# Antibody Fv variants against Immunity protein 53

Target, Immunity protein 53: MWIPISLKKLENLILSGELELEDELLNFWNLIKIEPRKWQEEEYGDEGGGFWVVAIFGNEVIYYNDIEDGFNISEYKTYGQIREYHCSQSELNWTVIGLYERIKIKN

Starting Fv, numbered sequentially along the heavy (H:) and light (L:) chains: VH: QVQLVQSGAEVKKPGASVKVSCKAFGYTFDDYFIHWVRQAPGQGLEWVGWIKPENGHTRYAQKFQGRVTMTRDTSISTAYMELSRLRSDDTAVYYCARYPGGGFSGFDSWGQGTMVTVSS VL: DIQMTQSPSSVSASVGDRVTIACQASQYIYFDLNWYQQRPGKAPQLLIYAANKLQSGVPSRFSGSGSGTDFTLTINSLQPEDFATYYCQQVLRYPVTFGGGTKLEIK

Backbone model:
């Protein structure tokens, strides 16, 4: 049985990752970040009430996988439903960079 | 200095079980995941699973689900991997490796490996 | 499962040569890609994490590049101790998977 991360602990992890962002990446993060919100994830996340989504850009979200202790990216079709269970154990700054790079490739 | 020290080589018959230990030195054991990876002779690397020492939570590769059990004893900073119903194709070197979580590193320290030989 | 394809499977080179090793992921993995060196009879050792970050203590002649699906490990000015097998590893999706390895041999 897995125990979900507290919002306070999540907010501390977010702050730590933010401190590593500079210039263009920090501006990008500030444009996409949201107040954390629990979204459903059918494979494993719903056992703990879902995963915390911390950013949205287009059809992609950044969420914290508190089973794996890492931030991850997923596409979504339905608001509130994470489609891709990813097990990256990355800090937020790396996840923001990853999304930024993916968006540049798509455009 | 960070070090992971594993138990010695084992020779087992098919159907038996083996339990490999991995003792951690030089860091706070509870702060890092312990992953297990095996390598058959002359072959590449295959992930078995991980244990989170802080709470004992585990994740196993599907092919080992039902045959592998990972545990730990935090009082002696030691992780364990037990593989049951051994087959000849389980013959491999089994490594433990630590992973910090939070994205700063990959598997940044590995045990020396434990050879497990399964033969009739 | 995400398949990791390394090429070449082996390469013969001389001390002082520049060598590149490719790794291709079957799905987009951002930069959740690590490189390891394994000397005969020894455990693997981390060289590169997050596709392009040099692990502490690793000589600067090693470098990693790429993101998404195509990644490269480069060794500039080979040294005698660099003759080993090299593996890439994705850490985005379970099961965690490694490339088949590239054996670097002295010519």

All structures and mutation effects described here were computed predictions, not measurements.

## Round 1: L:L92N

L:L92, in CDR-L3, rested against target H86 and formed a backbone hydrogen bond with target C87. In the presence of L:L92N, predicted binding appeared enhanced, and the variant became the template, the design on which further mutations were made.

The asparagine kept the backbone bond but gave up the packing. Elsewhere, H:P100 gained a hydrogen bond to target Q89 and L:Y30 to target R102, while H:R59 lost its links to target E68 and Y85, and H:G103 its bond to Q89. This mixed exchange did not clearly explain the gain.

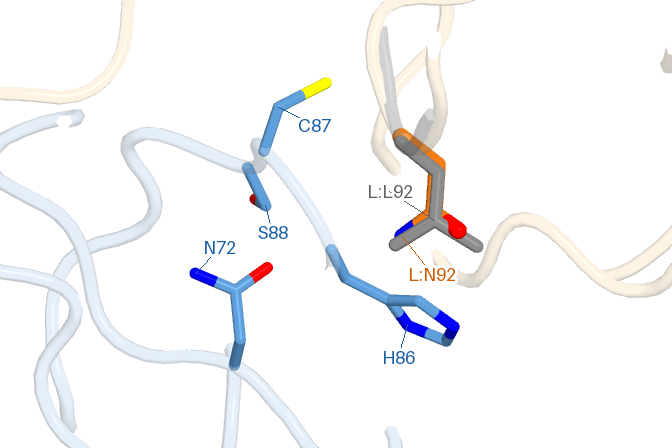
L:L92N beside target N72, H86, C87 and S88, with the old side chain gray, the new one orange and target residues blue. Only one of the repeated predictions is pictured each time, with dashes for its possible hydrogen bonds; the description keeps to bonds found in a majority of the models.

## Round 2: H:Y99T

H:Y99, in CDR-H3, lay against Q89 in a target loop. Modelling of H:Y99T placed it below the template, and the tyrosine stayed.

Threonine hardly reached Q89, and the neighbouring H:P100 lost its backbone hydrogen bond to that residue, although L:D32 gained a bond to target S90. The aromatic ring probably both covered Q89 and helped position CDR-H3.

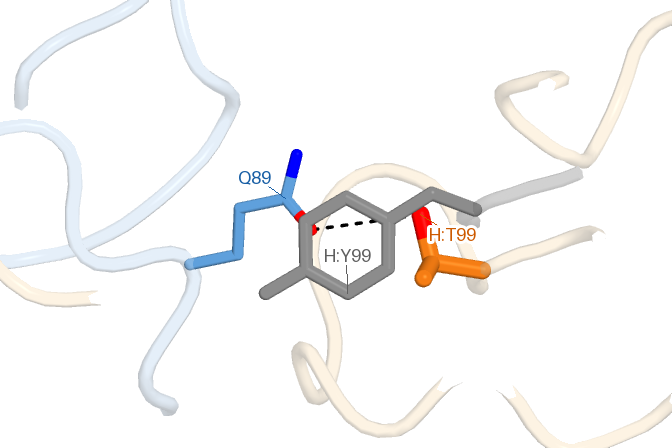
H:Y99T beside target Q89.

## Round 3: L:F31N

In the template, L:F31 of CDR-L1 sat on the target's helical residues W94 and I97. The model indicated that L:F31N weakened the interface, so it was dropped.

Asparagine hydrogen-bonded to the W94 backbone in place of that packing. Among other shifts, L:Y30 lost contacts with target G98 and R102, while H:F33 gained contacts with target D69 and Q89. A small amide was probably poor cover for this hydrophobic patch.

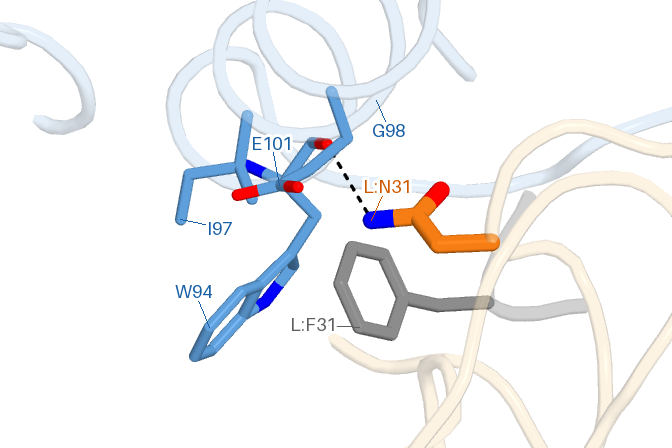
L:F31N with target W94, I97, G98 and E101.

## Round 4: L:R93S

L:R93, in CDR-L3, leaned on target H86. The L:R93S mutation boosted predicted affinity and joined L:L92N in the template.

Serine formed a hydrogen bond with H86, and the adjacent L:N92 now did so too. This histidine seemed better served by short polar partners than by contact with a long, positively charged side chain.

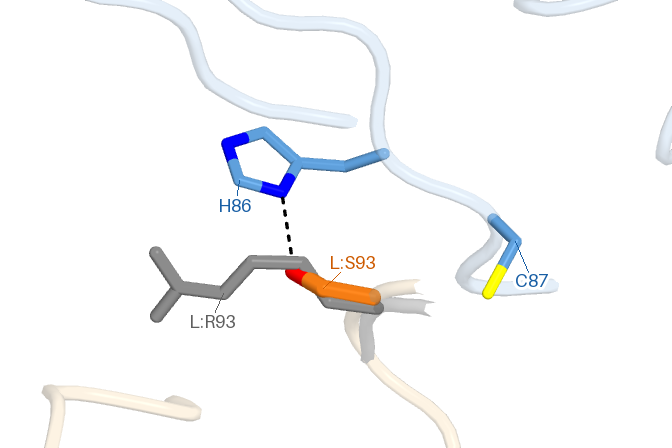
L:R93S next to target H86 and C87.

## Round 5: H:K52Y

H:K52, in CDR-H2, formed a salt bridge with target D69. After H:K52Y, the binder showed a large loss in predicted affinity relative to the template, which kept its lysine.

The model could not place this variant reliably, so its contacts could not be read. Tyrosine cannot form the salt bridge, and the missing charge, perhaps together with the ring's bulk, was the likely cause.

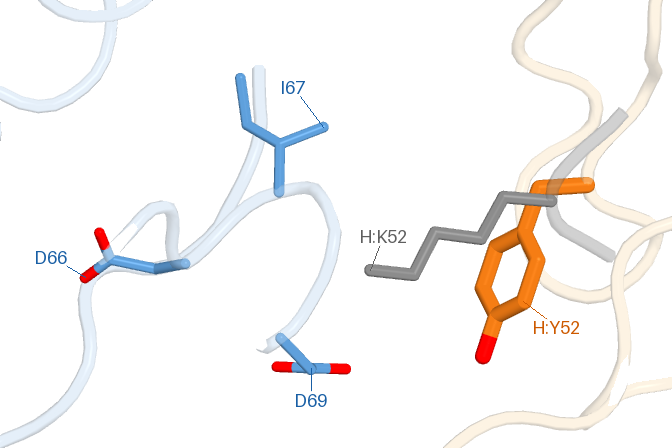
H:K52Y with target D66, I67 and D69.

## Round 6: H:W50R

H:W50, also in CDR-H2, only grazed target E68. Under H:W50R, computed affinity moved sharply upward, and the mutation was carried forward.

Arginine formed a salt bridge with E68, and H:F33 settled against the same glutamate. E68 had lost its pairing with H:R59 in round 1, so the gain plausibly came from giving an acidic group in the interface a positive partner again.

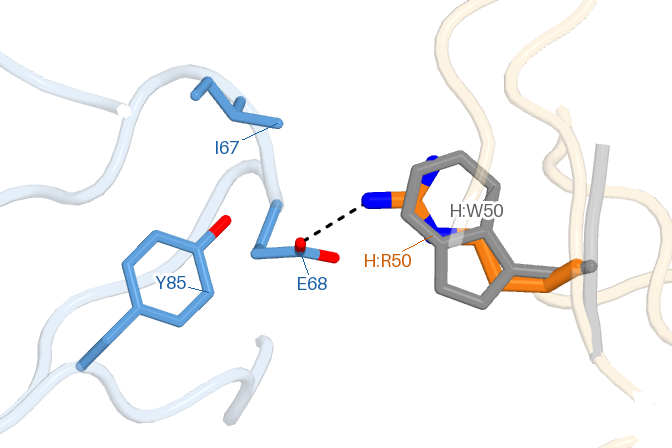
H:W50R near target I67, E68 and Y85.

## Round 7: L:D32N

L:D32, in CDR-L1, was hydrogen-bonded to target S88. With L:D32N present, predicted binding appeared essentially unaffected, and the template retained aspartate.

Asparagine preserved the S88 bond, though L:N92 lost its bond to target H86. A serine hydroxyl can pair with either an amide or a carboxylate, which suggested that the negative charge was dispensable.

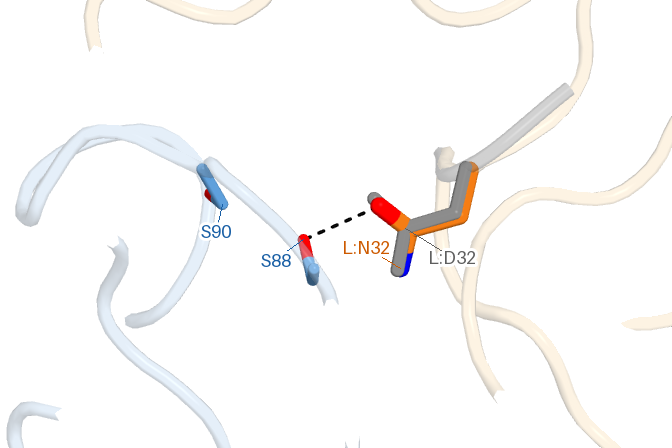
L:D32N beside target S88 and S90.

## Round 8: L:Y28D

L:Y28, in CDR-L1, lay across the target's helical residues R102 and I105. The prediction for L:Y28D put it below the template, and it was set aside.

Aspartate made a salt bridge with R102 but lost the packing on both residues. The broad ring was apparently worth more than the charge pair, perhaps because aspartate offers little to the nonpolar I105.

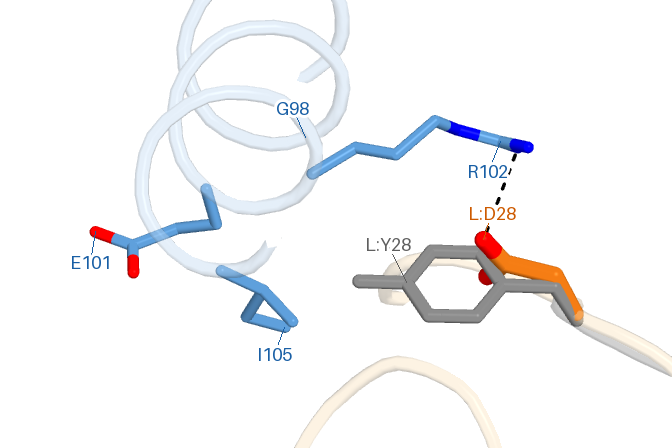
L:Y28D with target G98, E101, R102 and I105.

## Round 9: L:Y94I

L:Y94, in CDR-L3, hydrogen-bonded to target E68 and nestled against E68, Y85 and C87. According to the model, L:Y94I greatly weakened the interface, and the template was unchanged.

Isoleucine retained only the C87 contact. Losses extended to the salt bridge between H:R59 and target E43 and to the hydrogen bonds of H:P100 and L:Y30, while L:D32 gained a bond to target S90. The branched side chain probably lacked both the reach and the hydroxyl this site favored.

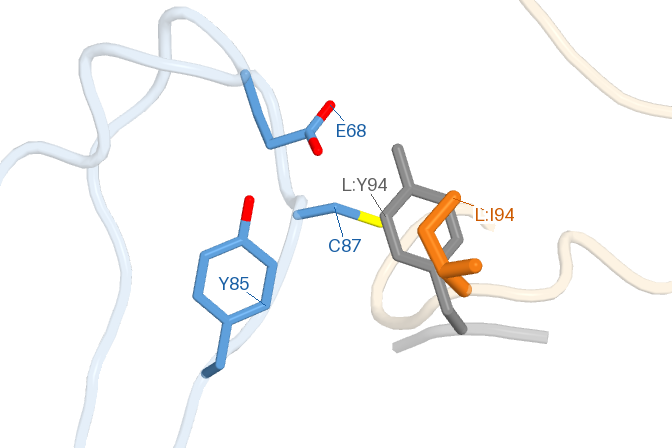
L:Y94I among target E68, Y85 and C87.

## Round 10: L:V91H

L:V91, in CDR-L3, made only glancing contact with target C87 and S88. The L:V91H mutation left predicted affinity about where it was and was not adopted.

Histidine fitted against C87, and H:G103 regained its backbone bond with target Q89. The added contacts brought no clear benefit, possibly because burying a polar ring carries its own cost.

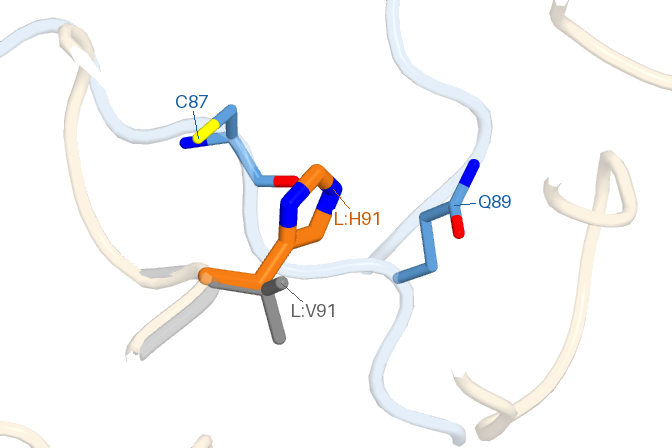
L:V91H near target C87 and Q89.

## Round 11: L:Y94K

Lysine replaced L:Y94, whose ring still touched target E68, Y85 and C87. After L:Y94K, expected affinity fell far below that of the template, and the mutation was discarded.

No dependable binding arrangement emerged. Although lysine could in principle pair with E68, a flexible charged chain apparently could not stand in for the flat aromatic surface.

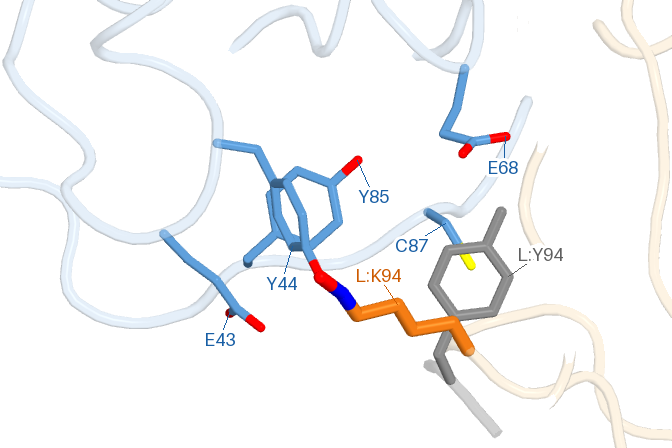
L:Y94K with target E43, Y44, E68, Y85 and C87.

## Round 12: L:Y94G

Glycine was tried in place of L:Y94, the partner of target E68, Y85 and C87. Under L:Y94G, modelled affinity moved steeply downward, so tyrosine remained.

The complex was again too uncertain to interpret. With hydrophobic, charged and minimal replacements all faring much worse, the likeliest common cause was the loss of tyrosine's combined packing and hydrogen bonding.

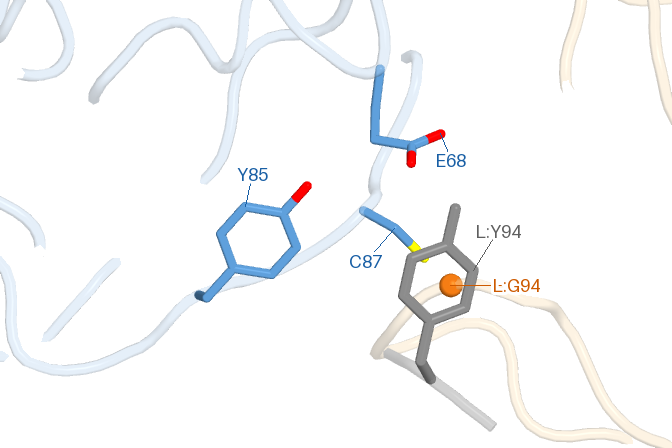
L:Y94G beside target E68, Y85 and C87.

## Round 13: L:D32H

L:D32 still held its hydrogen bond to target S88. In the presence of L:D32H, predicted binding appeared diminished, and the template stood.

Histidine pressed against S88 and hydrogen-bonded to both target S88 and S90. However, H:R59 lost its salt bridge to target E43, and L:S67 and L:N92 lost their bonds to target E101 and H86, respectively. Since asparagine had been tolerated, the ring's bulk was a likelier cause than the missing charge.

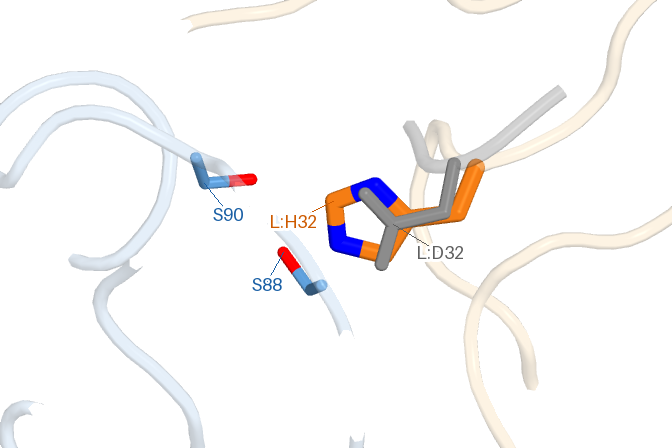
L:D32H next to target S88 and S90.

## Round 14: L:Y28W

Tryptophan replaced L:Y28, which covered target R102 and I105. Modelling placed L:Y28W roughly level with the template, which kept tyrosine.

The indole covered the same residues, and H:G103 picked up its backbone bond to target Q89. Taken with L:Y28D, this suggested that a broad aromatic face mattered more than the particular ring.

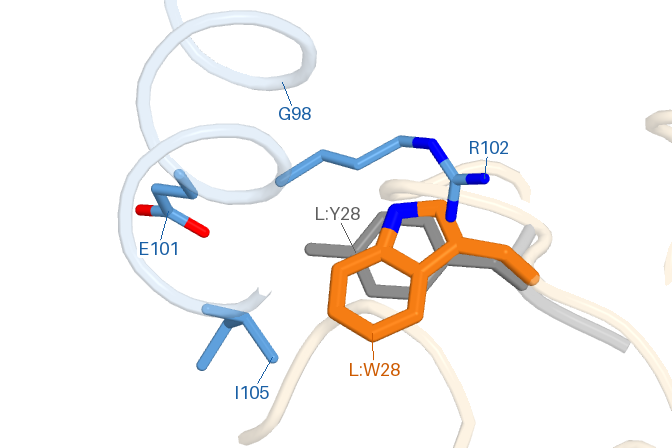
L:Y28W alongside target G98, E101, R102 and I105.

## Round 15: H:G101R

H:G101, in CDR-H3, lay at the edge of contact with target D69 and Q89. The model indicated that H:G101R strengthened the interface, and the mutation entered the template.

Arginine formed a salt bridge with D69, joining H:K52 there. H:G103 gained its backbone bond to Q89, while L:F31 lost its packing on target G98. Extra positive charge within reach of the acidic stretch probably accounted for the improvement.

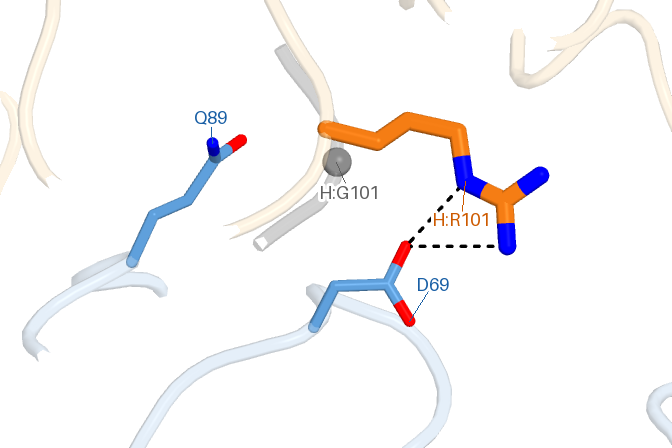
H:G101R with target D69 and Q89.

## Round 16: H:R59G

H:R59, in CDR-H2, formed a salt bridge with target E43 and rested on target Y44. After H:R59G, the binder showed near parity with the template in predicted affinity, and arginine was retained.

Glycine lost the salt bridge and scarcely met Y44, while L:F31 recovered its contact with target G98. The E43 pairing apparently contributed little, though the contacts alone did not show why.

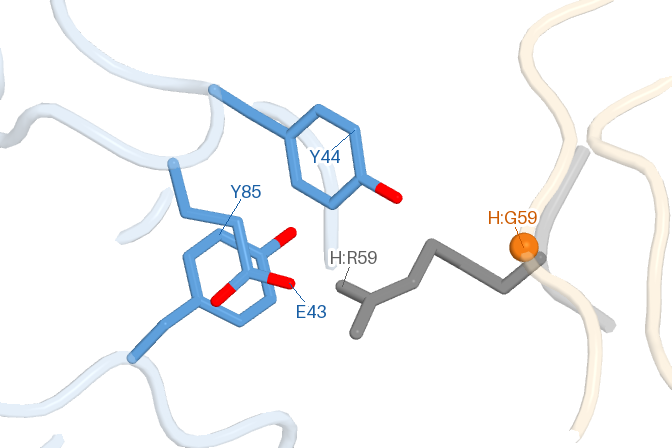
H:R59G near target E43, Y44 and Y85.

## The design with H:W50R, H:G101R, L:L92N and L:R93S

The best design was the template from round 15, which was predicted to bind far better than the starting Fv.

Its sequence: VH: QVQLVQSGAEVKKPGASVKVSCKAFGYTFDDYFIHWVRQAPGQGLEWVGRIKPENGHTRYAQKFQGRVTMTRDTSISTAYMELSRLRSDDTAVYYCARYPRGGFSGFDSWGQGTMVTVSS VL: DIQMTQSPSSVSASVGDRVTIACQASQYIYFDLNWYQQRPGKAPQLLIYAANKLQSGVPSRFSGSGSGTDFTLTINSLQPEDFATYYCQQVNSYPVTFGGGTKLEIK

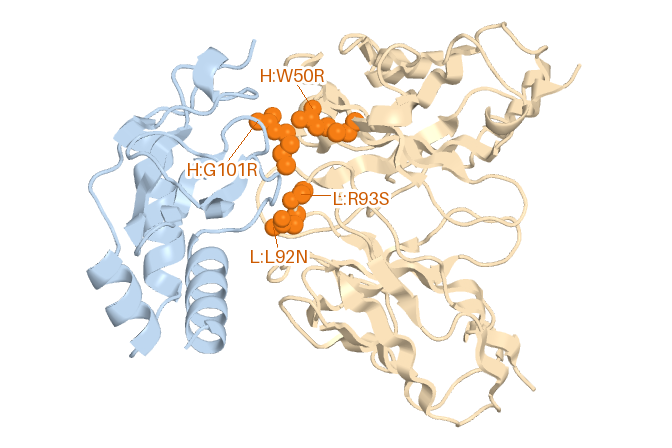
The whole final complex, with the target pale blue, the binder pale orange and the side chains that differ from the start as orange spheres.

## What the predictions favored

At target E68 and D69, the predictions favored positive side chains: H:R50 for E68, and H:K52 and H:R101 for D69. They also favored aromatic rings, most strongly L:Y94 against target E68, Y85 and C87. The others were H:Y99 on target Q89, L:F31 on target W94 and I97, and tyrosine or tryptophan at L:28 over target R102 and I105.

Along target H86 to S88, small polar residues were preferred: L:N92, L:S93, and aspartate or asparagine at L:32. Positions H:59 and L:91 each tolerated the replacement tried.

The predictions argued most strongly against replacing L:Y94 or trading H:K52 for tyrosine. They also disfavored histidine at L:32 and small polar substitutes for H:Y99, L:F31 or L:Y28, even where the substitute made a new hydrogen bond or salt bridge.